# Reading a minibinder interface, one substitution at a time

Our target is a DsrE family protein from the Terrabacteria group, or possibly one domain of it.

Target sequence: MNKNELNVLWTNGDPITSEHFLLLYTINAQKRGWFDQVNIIVWGSPAKLIIENKRIQELVKEAMAIGVNVSGCLHCAQELGVDKELEAMGIKLEYKGIPLTELIKGDHKLITI

Starting binder, 82 residues: SPSERDLAEEVEGLARVLARRAKLSARQEAELLRELLRAARNGDAAGLRRIVRERFGKMLRADPRFGRNIKARTAYIIKLMN

In silico complex, binder last:
Amino acid sequence: MNKNELNVLWTNGDPITSEHFLLLYTINAQKRGWFDQVNIIVWGSPAKLIIENKRIQELVKEAMAIGVNVSGCLHCAQELGVDKELEAMGIKLEYKGIPLTELIKGDHKLITI
Amino acid sequence: SPSERDLAEEVEGLARVLARRAKLSARQEAELLRELLRAARNGDAAGLRRIVRERFGKMLRADPRFGRNIKARTAYIIKLMN
Repeated sequence: MNKNELNVLWTNGDPITSEHFLLLYTINAQKRGWFDQVNIIVWGSPAKLIIENKRIQELVKEAMAIGVNVSGCLHCAQELGVDKELEAMGIKLEYKGIPLTELIKGDHKLITI
Repeated sequence: SPSERDLAEEVEGLARVLARRAKLSARQEAELLRELLRAARNGDAAGLRRIVRERFGKMLRADPRFGRNIKARTAYIIKLMN
């Protein structure tokens, strides 16, 4: 059910906003059942933030452990040189242009942080 | 302990998600939560799985994506019970 899933496009590489808004909210939303499923799409500088910031990386692993689906843009991760590290964490990388367009055009809950 | 609080929160989340999809009343959700918590606190993984399967199995089979989400939540709860 599209209306019971939350999709979050994560583009903000600021570690304060990433930890204290994006990761805090998505972890709680998943854990407390506010949505059936929370999905995070990593696109842009957050791909590098995840690899370079130990606290952010720990929170992403926590989110994944409780069932948050975390994926990323393959092209962006390759351009930033972090594709192998993200894949090693279990973050699936794929071309995201068409999937993102479908989320925007369709009946989906999508926010950008 | 942190793990016991985490267990209760995850069980509450599971009950919330099942109740929403099955359109349970607030009273029915509270009763479901009590049953799931009892199984979880007693370390009864088979009982936890049984409650979910027996009461919601048809609904879970009808929506395989939702079914996978519930299986993942249940598995994580069982991991916390250990």

The site centers on target residues Gln30 to Gln37, which run from a helix through a loop into a strand. Nearby lie Asn4, Glu5, Asn39 and a helical patch of Glu62, Ala65 and Ile66. The binder faces this surface with helices 1 and 4.

Every structure and binding outcome we discuss is computed, not measured. Each trial alters the binder and is judged against the current lead, the best design so far.

## 1. Arg16Trp

Here Arg16Trp sharply lowers predicted binding, and no reliable complex emerges. The arginine, on helix 1, only grazes target Arg32 and Gly33. A rigid indole may fit poorly there, but such light contact hardly explains the loss.

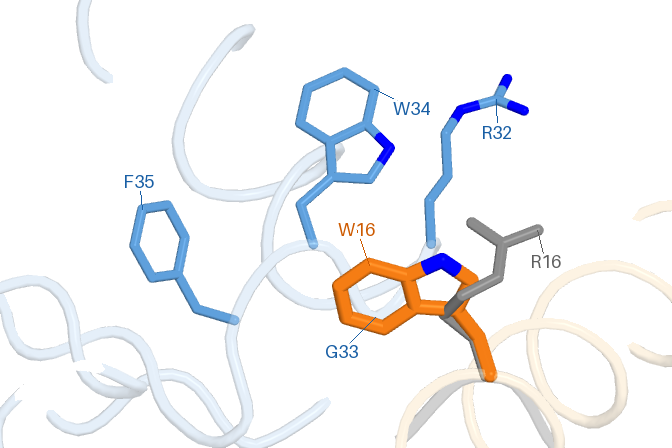
Arg16Trp overlaid on the earlier pose near target Arg32 to Phe35, with the old side chain gray, the new one orange and target residues blue. Here and below, any dashes link polar atoms that lie close in one sampled model; the description keeps to bonds found in a majority of the models.

## 2. Arg16Tyr

Predicted affinity with Arg16Tyr is badly compromised. This smaller, more polar ring also leaves the binder without a dependable placement. Both substitutions remove a flexible, positive side chain, so size need not be the issue.

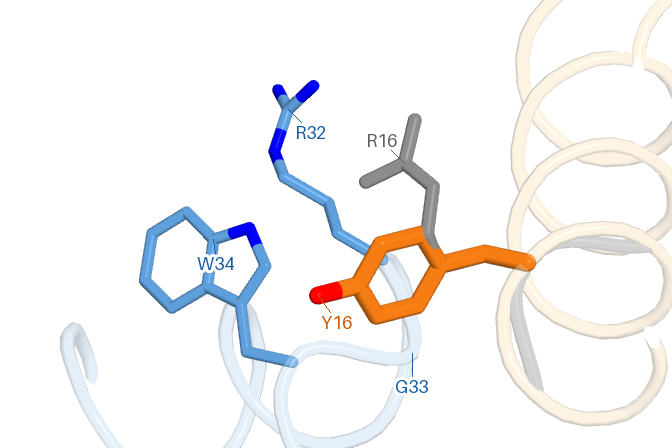
Arg16Tyr overlaid on the earlier pose beside target Arg32, Gly33 and Trp34.

## 3. Arg21Trp

The takeaway for Arg21Trp is that modelled binding deteriorates severely. Arg21, on helix 1, forms a salt bridge with target Asp36, and with tryptophan the pose becomes uncertain. Losing a charge partner for that aspartate plausibly contributes.

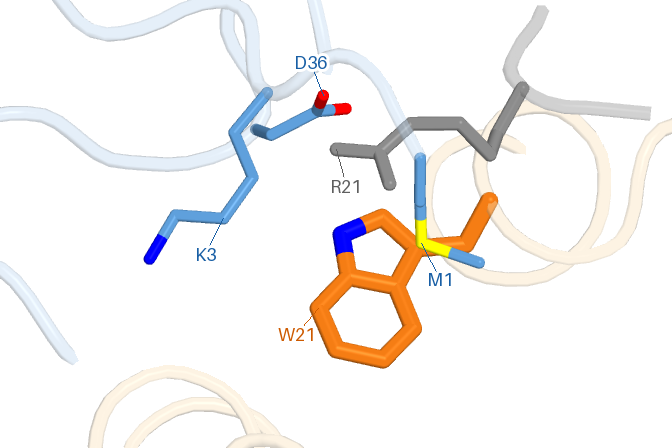
Arg21Trp with target Met1, Lys3 and Asp36.

## 4. Tyr76His

The expectation is that Tyr76His strengthens binding, and it becomes the current lead. On helix 4, either ring rests against target Ala65 and Ile66.

The differences lie elsewhere. Binder Asp6 gains a salt bridge to target Lys31, and binder Asn69 gains hydrogen bonds to target Gln37 and the Asp36 backbone. Binder Arg65 and Phe66 lose packing on target Glu5 and Asp36, respectively. Perhaps the smaller ring lets the helices settle differently.

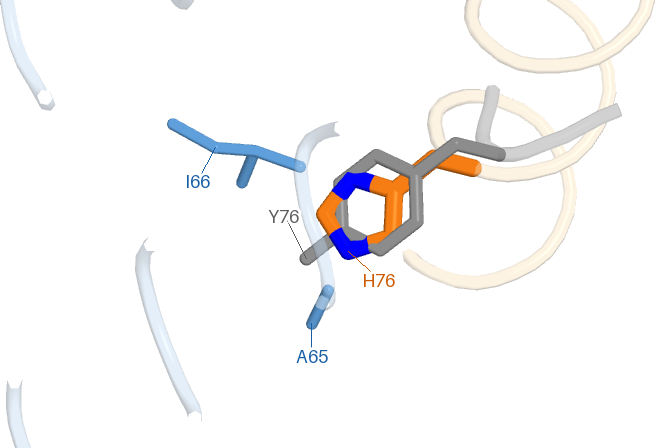
Tyr76His beside target Ala65 and Ile66.

## 5. Arg16Glu

A note on Arg16Glu: predicted binding goes far down. In the current lead, Arg16 lies against target Gly33, while glutamate yields no credible complex. With aromatic and acidic replacements both faring poorly, I infer that arginine's charge or reach matters here.

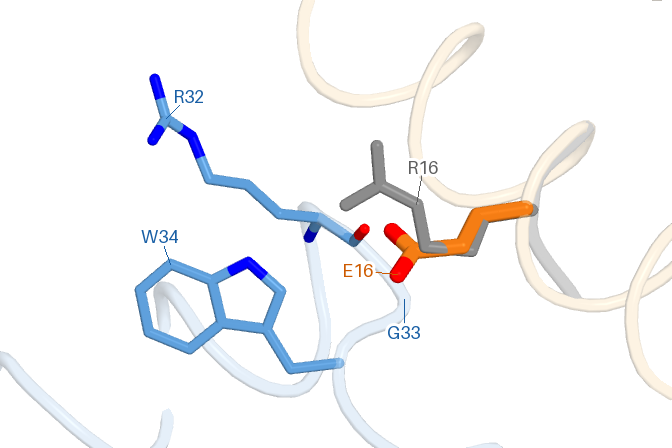
Arg16Glu overlaid on the earlier pose near target Arg32, Gly33 and Trp34.

## 6. Arg65Asn

Basically, Arg65Asn pushes predicted binding downward. Arg65, on helix 4, pairs with target Glu5, whereas the short, neutral asparagine makes no lasting contact. Binder Asp6 and Glu9 also lose their salt bridges to target Lys31. A little new packing elsewhere apparently cannot replace those charge pairs.

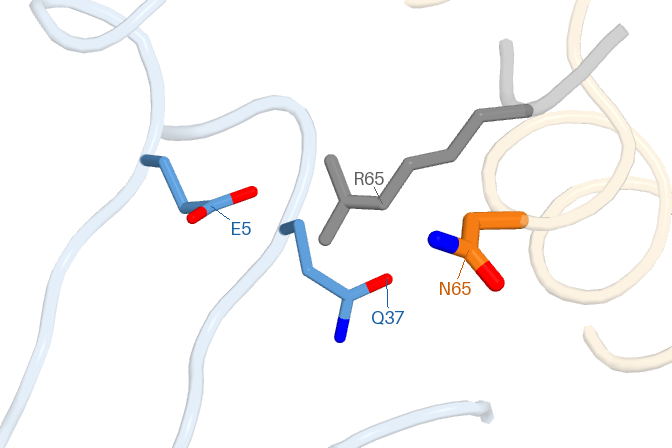
Arg65Asn with target Glu5 and Gln37.

## 7. Glu10Thr

Here Glu10Thr raises predicted binding, so we carry it forward alongside His76. Both side chains pack against target Lys31 from helix 1. The glutamate makes no salt bridge there, so a compact, neutral residue may be enough.

Elsewhere, binder Arg65 gains a hydrogen bond to target Asn39, and binder Arg73 gains packing on target Gln30. Binder Glu9 lets go of target Lys31, and binder Arg20 trades a hydrogen bond to target Asn4 for packing. The benefit may come from this wider adjustment.

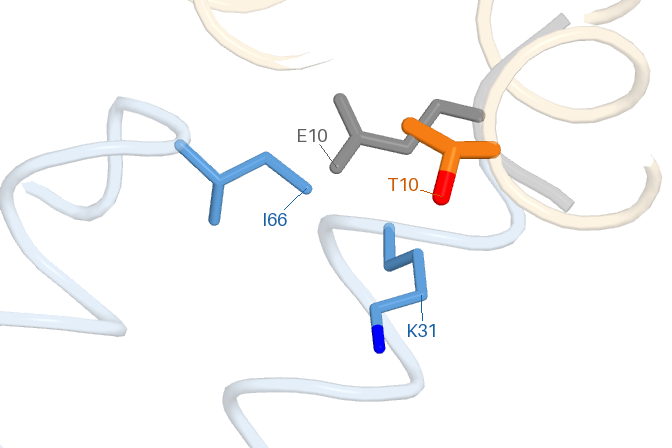
Glu10Thr near target Lys31 and Ile66.

## 8. Thr10Glu/Arg20Met

Predicted affinity with Thr10Glu/Arg20Met is heavily compromised, with no trustworthy pose. Arg20, on helix 1, normally packs on target Asn4, hydrogen bonds to the Gly33 backbone and pairs with Asp36. Methionine's side chain can supply neither polar interaction. Since the previous lead docks with Glu10, losing Arg20 is the likelier cause.

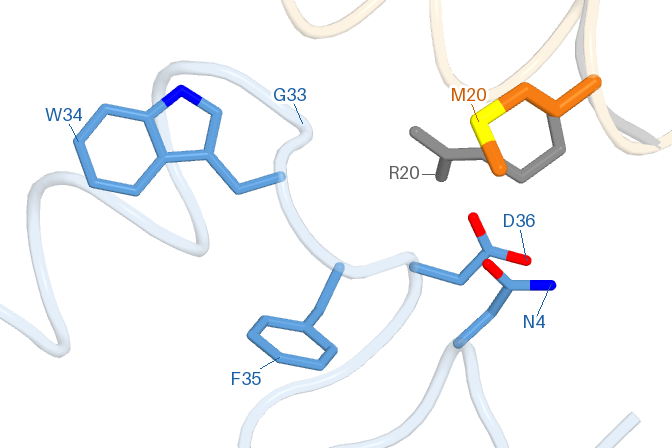
Arg20Met overlaid on the earlier pose near target Asn4 and Gly33 to Asp36.

## 9. Lys79Arg

The takeaway for Lys79Arg is that modelled binding holds steady. The lysine, on helix 4, has no persistent partner, while arginine reaches the backbone of target Ala65. An exposed hydrogen bond competes with water, which may be why it adds little. We keep lysine.

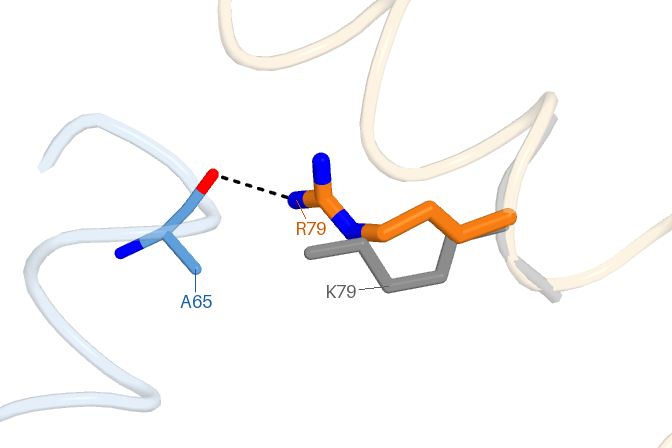
Lys79Arg beside target Ala65.

## 10. Arg21Trp

The expectation is that Arg21Trp weakens binding in this lead too, though less drastically. Arg21 now only brushes target Asp36, and tryptophan finds no stable contact. Binder Arg73 also loses its hydrogen bond to the target Phe35 backbone. A positive charge near the aspartate may help even without a firm salt bridge.

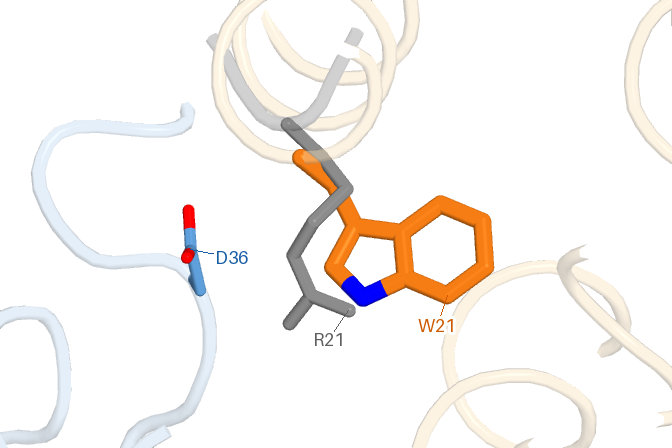
Arg21Trp beside target Asp36.

## 11. Arg16Ser/Arg73Phe

A note on Arg16Ser/Arg73Phe: predicted binding drops steeply, and the placement is unresolved. Arg16 only skims target Gly33. Arg73, on helix 4, packs on target Gln30 and hydrogen bonds to the backbones of Gln30, Phe35 and Asp36. A phenyl ring cannot donate those bonds, but Arg16 is sensitive too, so we cannot divide the blame.

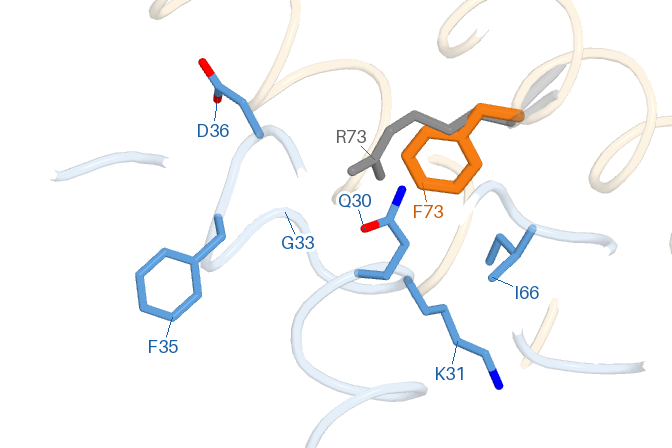
Arg73Phe overlaid on the earlier pose among target Gln30, Phe35, Asp36 and their neighbors.

## 12. Arg73Lys

Basically, Arg73Lys pushes predicted binding far downward. Lysine keeps the positive charge, yet retains only the hydrogen bond to the target Gln30 backbone. This suggests that geometry matters: arginine's broad guanidinium group can serve several carbonyls at once, spanning a distance that lysine's single amino group cannot.

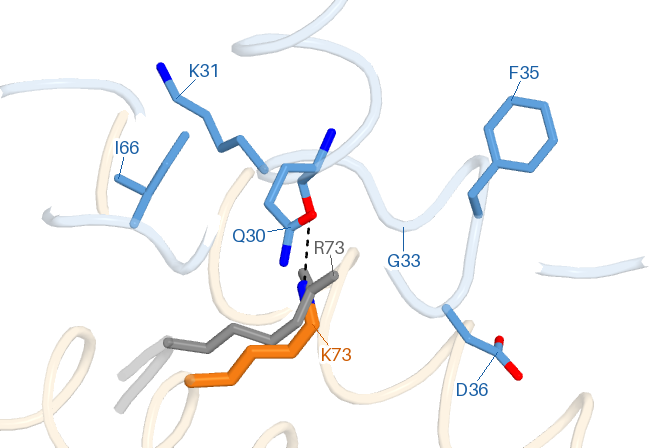
Arg73Lys among target Gln30, Phe35, Asp36 and their neighbors.

## 13. Asp6Glu

Here Asp6Glu keeps predicted binding about level. Asp6, on helix 1, forms a salt bridge with target Lys31. The longer glutamate loses it and approaches the like-charged target Glu62. That sounds unfavorable, so the contacts do not explain the tie. Aspartate stays.

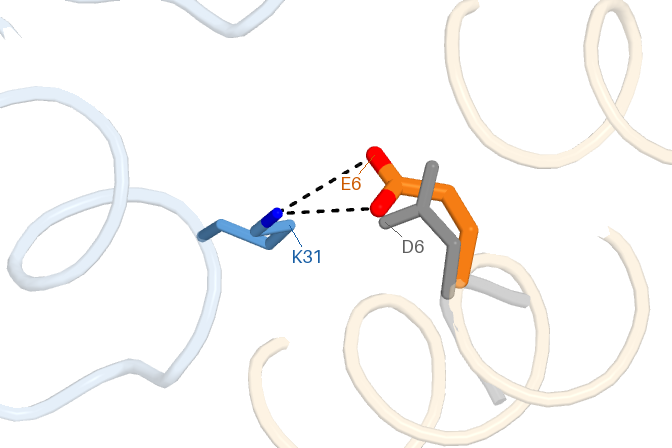
Asp6Glu beside target Lys31.

## 14. Arg65Lys/Arg73Leu

Predicted affinity with Arg65Lys/Arg73Leu is severely compromised, and no convincing complex forms. Arg65 normally engages target Glu5 and Asn39, which lysine might partly manage. Leucine cannot make Arg73's hydrogen bonds to the target backbone. Trial 12 makes position 73 my main suspect, although this pair does not isolate it.

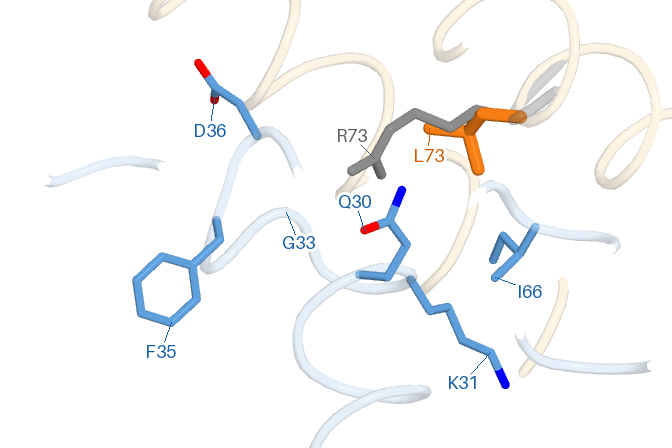
Arg73Leu overlaid on the earlier pose among target Gln30, Phe35, Asp36 and their neighbors.

## 15. Ala15Val/His76Tyr

The takeaway for Ala15Val/His76Tyr is that modelled binding improves, and both substitutions join Thr10 in the current lead. His76 packs only on target Ile66. Tyrosine spreads across target Lys31, Glu62, Ala65 and Ile66 and hydrogen bonds to Glu62. Binder Asn69 also gains a hydrogen bond to target Gln30.

Position 15, on helix 1, has no sustained target contact with either side chain, though valine might alter the binder's own packing. We cannot credit either substitution alone. And recall that histidine beats tyrosine in trial 4, so the preferred ring may depend on its surroundings.

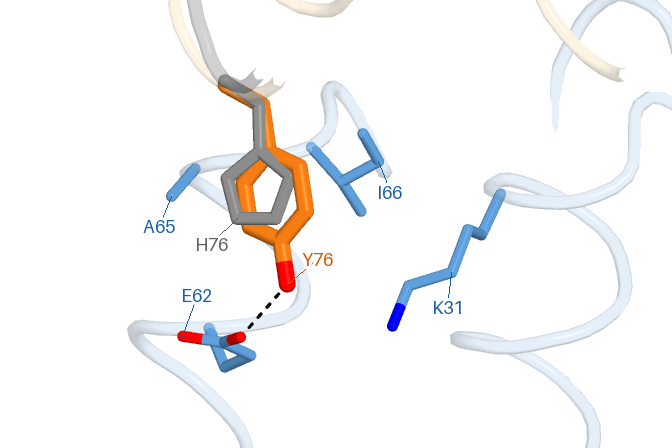
His76Tyr with target Lys31, Glu62, Ala65 and Ile66.

## 16. Glu9Tyr/Gly13His

The expectation is that Glu9Tyr/Gly13His greatly weakens binding, leaving the pose in doubt. On helix 1, Glu9 pairs with target Arg32, and Gly13 lightly touches target Lys31, Arg32 and Gly33. Tyrosine removes a charge pair, while histidine adds bulk where there may be no room. Either or both could be responsible.

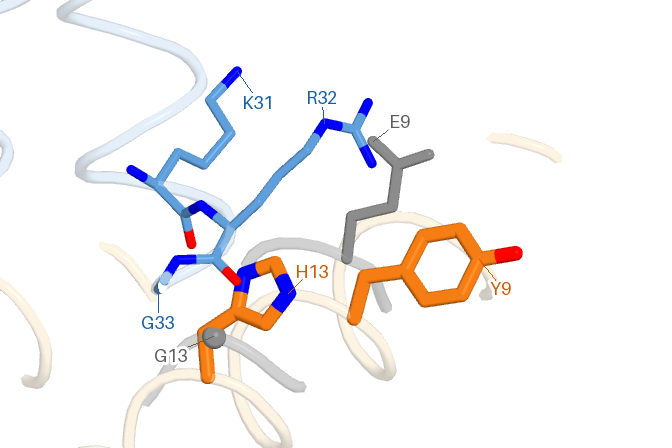
Glu9Tyr/Gly13His beside target Lys31, Arg32 and Gly33.

## 17. Asp6Glu

A note on Asp6Glu in this lead: predicted binding stays roughly put. This time glutamate keeps the salt bridge to target Lys31 and adds packing there. However, it again nears target Glu62, and binder Asn69 loses its bond to target Gln30. These effects may cancel, and we retain aspartate.

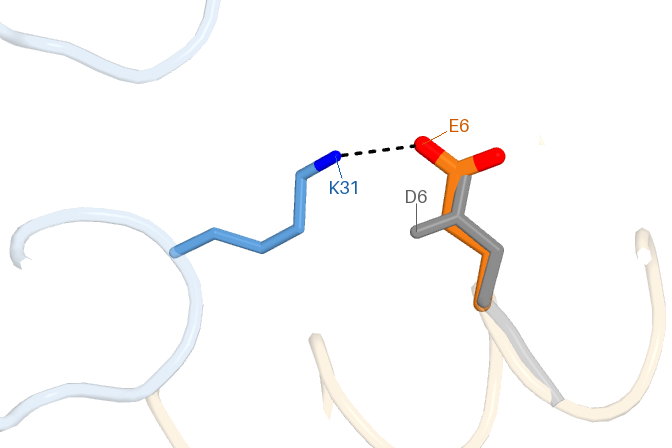
Asp6Glu with target Lys31.

## 18. Arg73Ala

Basically, Arg73Ala pushes predicted binding steeply downward, with no reliable docking. A methyl group cannot hydrogen bond to the target backbone at Gln30, Phe35 or Asp36. Alanine adds no bulk and favors helices, so the missing interactions are the likeliest explanation.

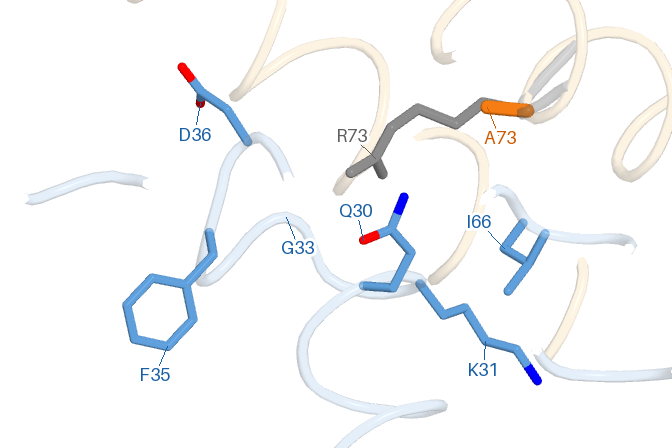
Arg73Ala overlaid on the earlier pose among target Gln30, Phe35, Asp36 and their neighbors.

## 19. Glu9Met

Here Glu9Met keeps predicted binding essentially steady, so we do not adopt it. The salt bridge to target Arg32 gives way to packing on target Lys31 and Arg32, whose long hydrocarbon stems can suit methionine. Binder Tyr76 gains a hydrogen bond to target Lys31 and loses packing on Glu62. Position 9's charge appears dispensable, which points tentatively to bulk or shape in trial 16.

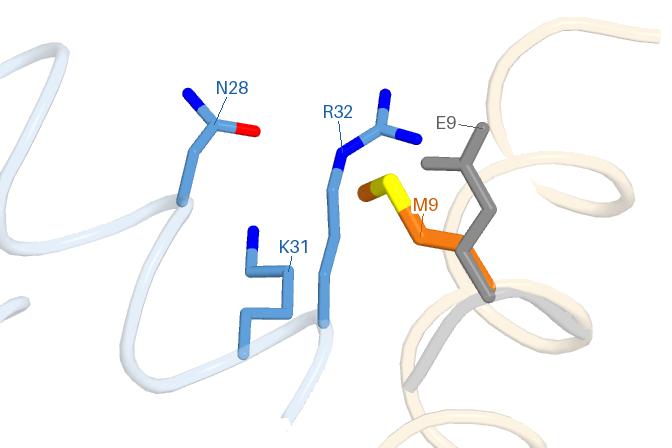
Glu9Met near target Asn28, Lys31 and Arg32.

## What this target wants

The best design is the one from trial 15.

Final sequence: SPSERDLAETVEGLVRVLARRAKLSARQEAELLRELLRAARNGDAAGLRRIVRERFGKMLRADPRFGRNIKARTAYIIKLMN

It differs from the start only by Glu10Thr and Ala15Val, since position 76 returns to tyrosine. Its interface is confidently modelled, and its predicted binding is far better than the starting design's.

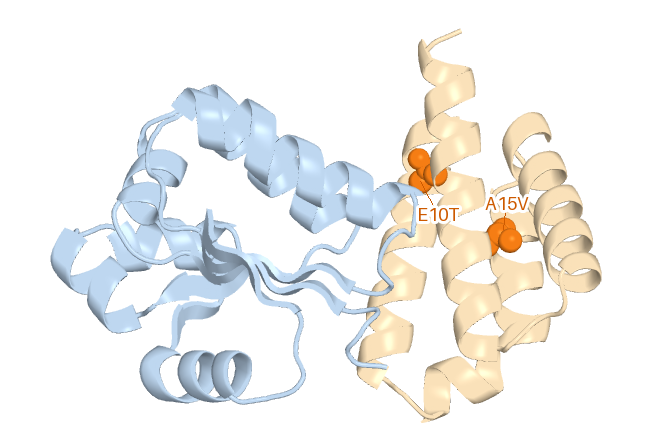
The final complex, with the target pale blue, the binder pale orange and side chains that differ from the start as orange spheres.

The predictions favor a binder that meets the target's loop with arginines. Binder Arg73 ties together the target backbone at Gln30, Phe35 and Asp36, and even lysine is a poor stand-in. Binder Arg20 and Arg21 pair with target Asp36, Arg16 bonds to the target Arg32 backbone, and Arg65 engages target Glu5 and Asn39. Binder Val17 and Asn69, never varied, add packing and hydrogen bonds around target Asp36.

The edges look more forgiving. Facing target Lys31 and Arg32, the predictions accept either acid at binder position 6 and glutamate or methionine at 9, and prefer threonine to glutamate at 10. Position 76 suits a polar ring against target Ala65 and Ile66, with tyrosine, alongside Val15, also reaching target Glu62. Position 79 takes lysine or arginine.

Above all, the predictions argue against replacing those five interface arginines, even ones that seem lightly engaged, or adding rings at positions 9 and 13 together.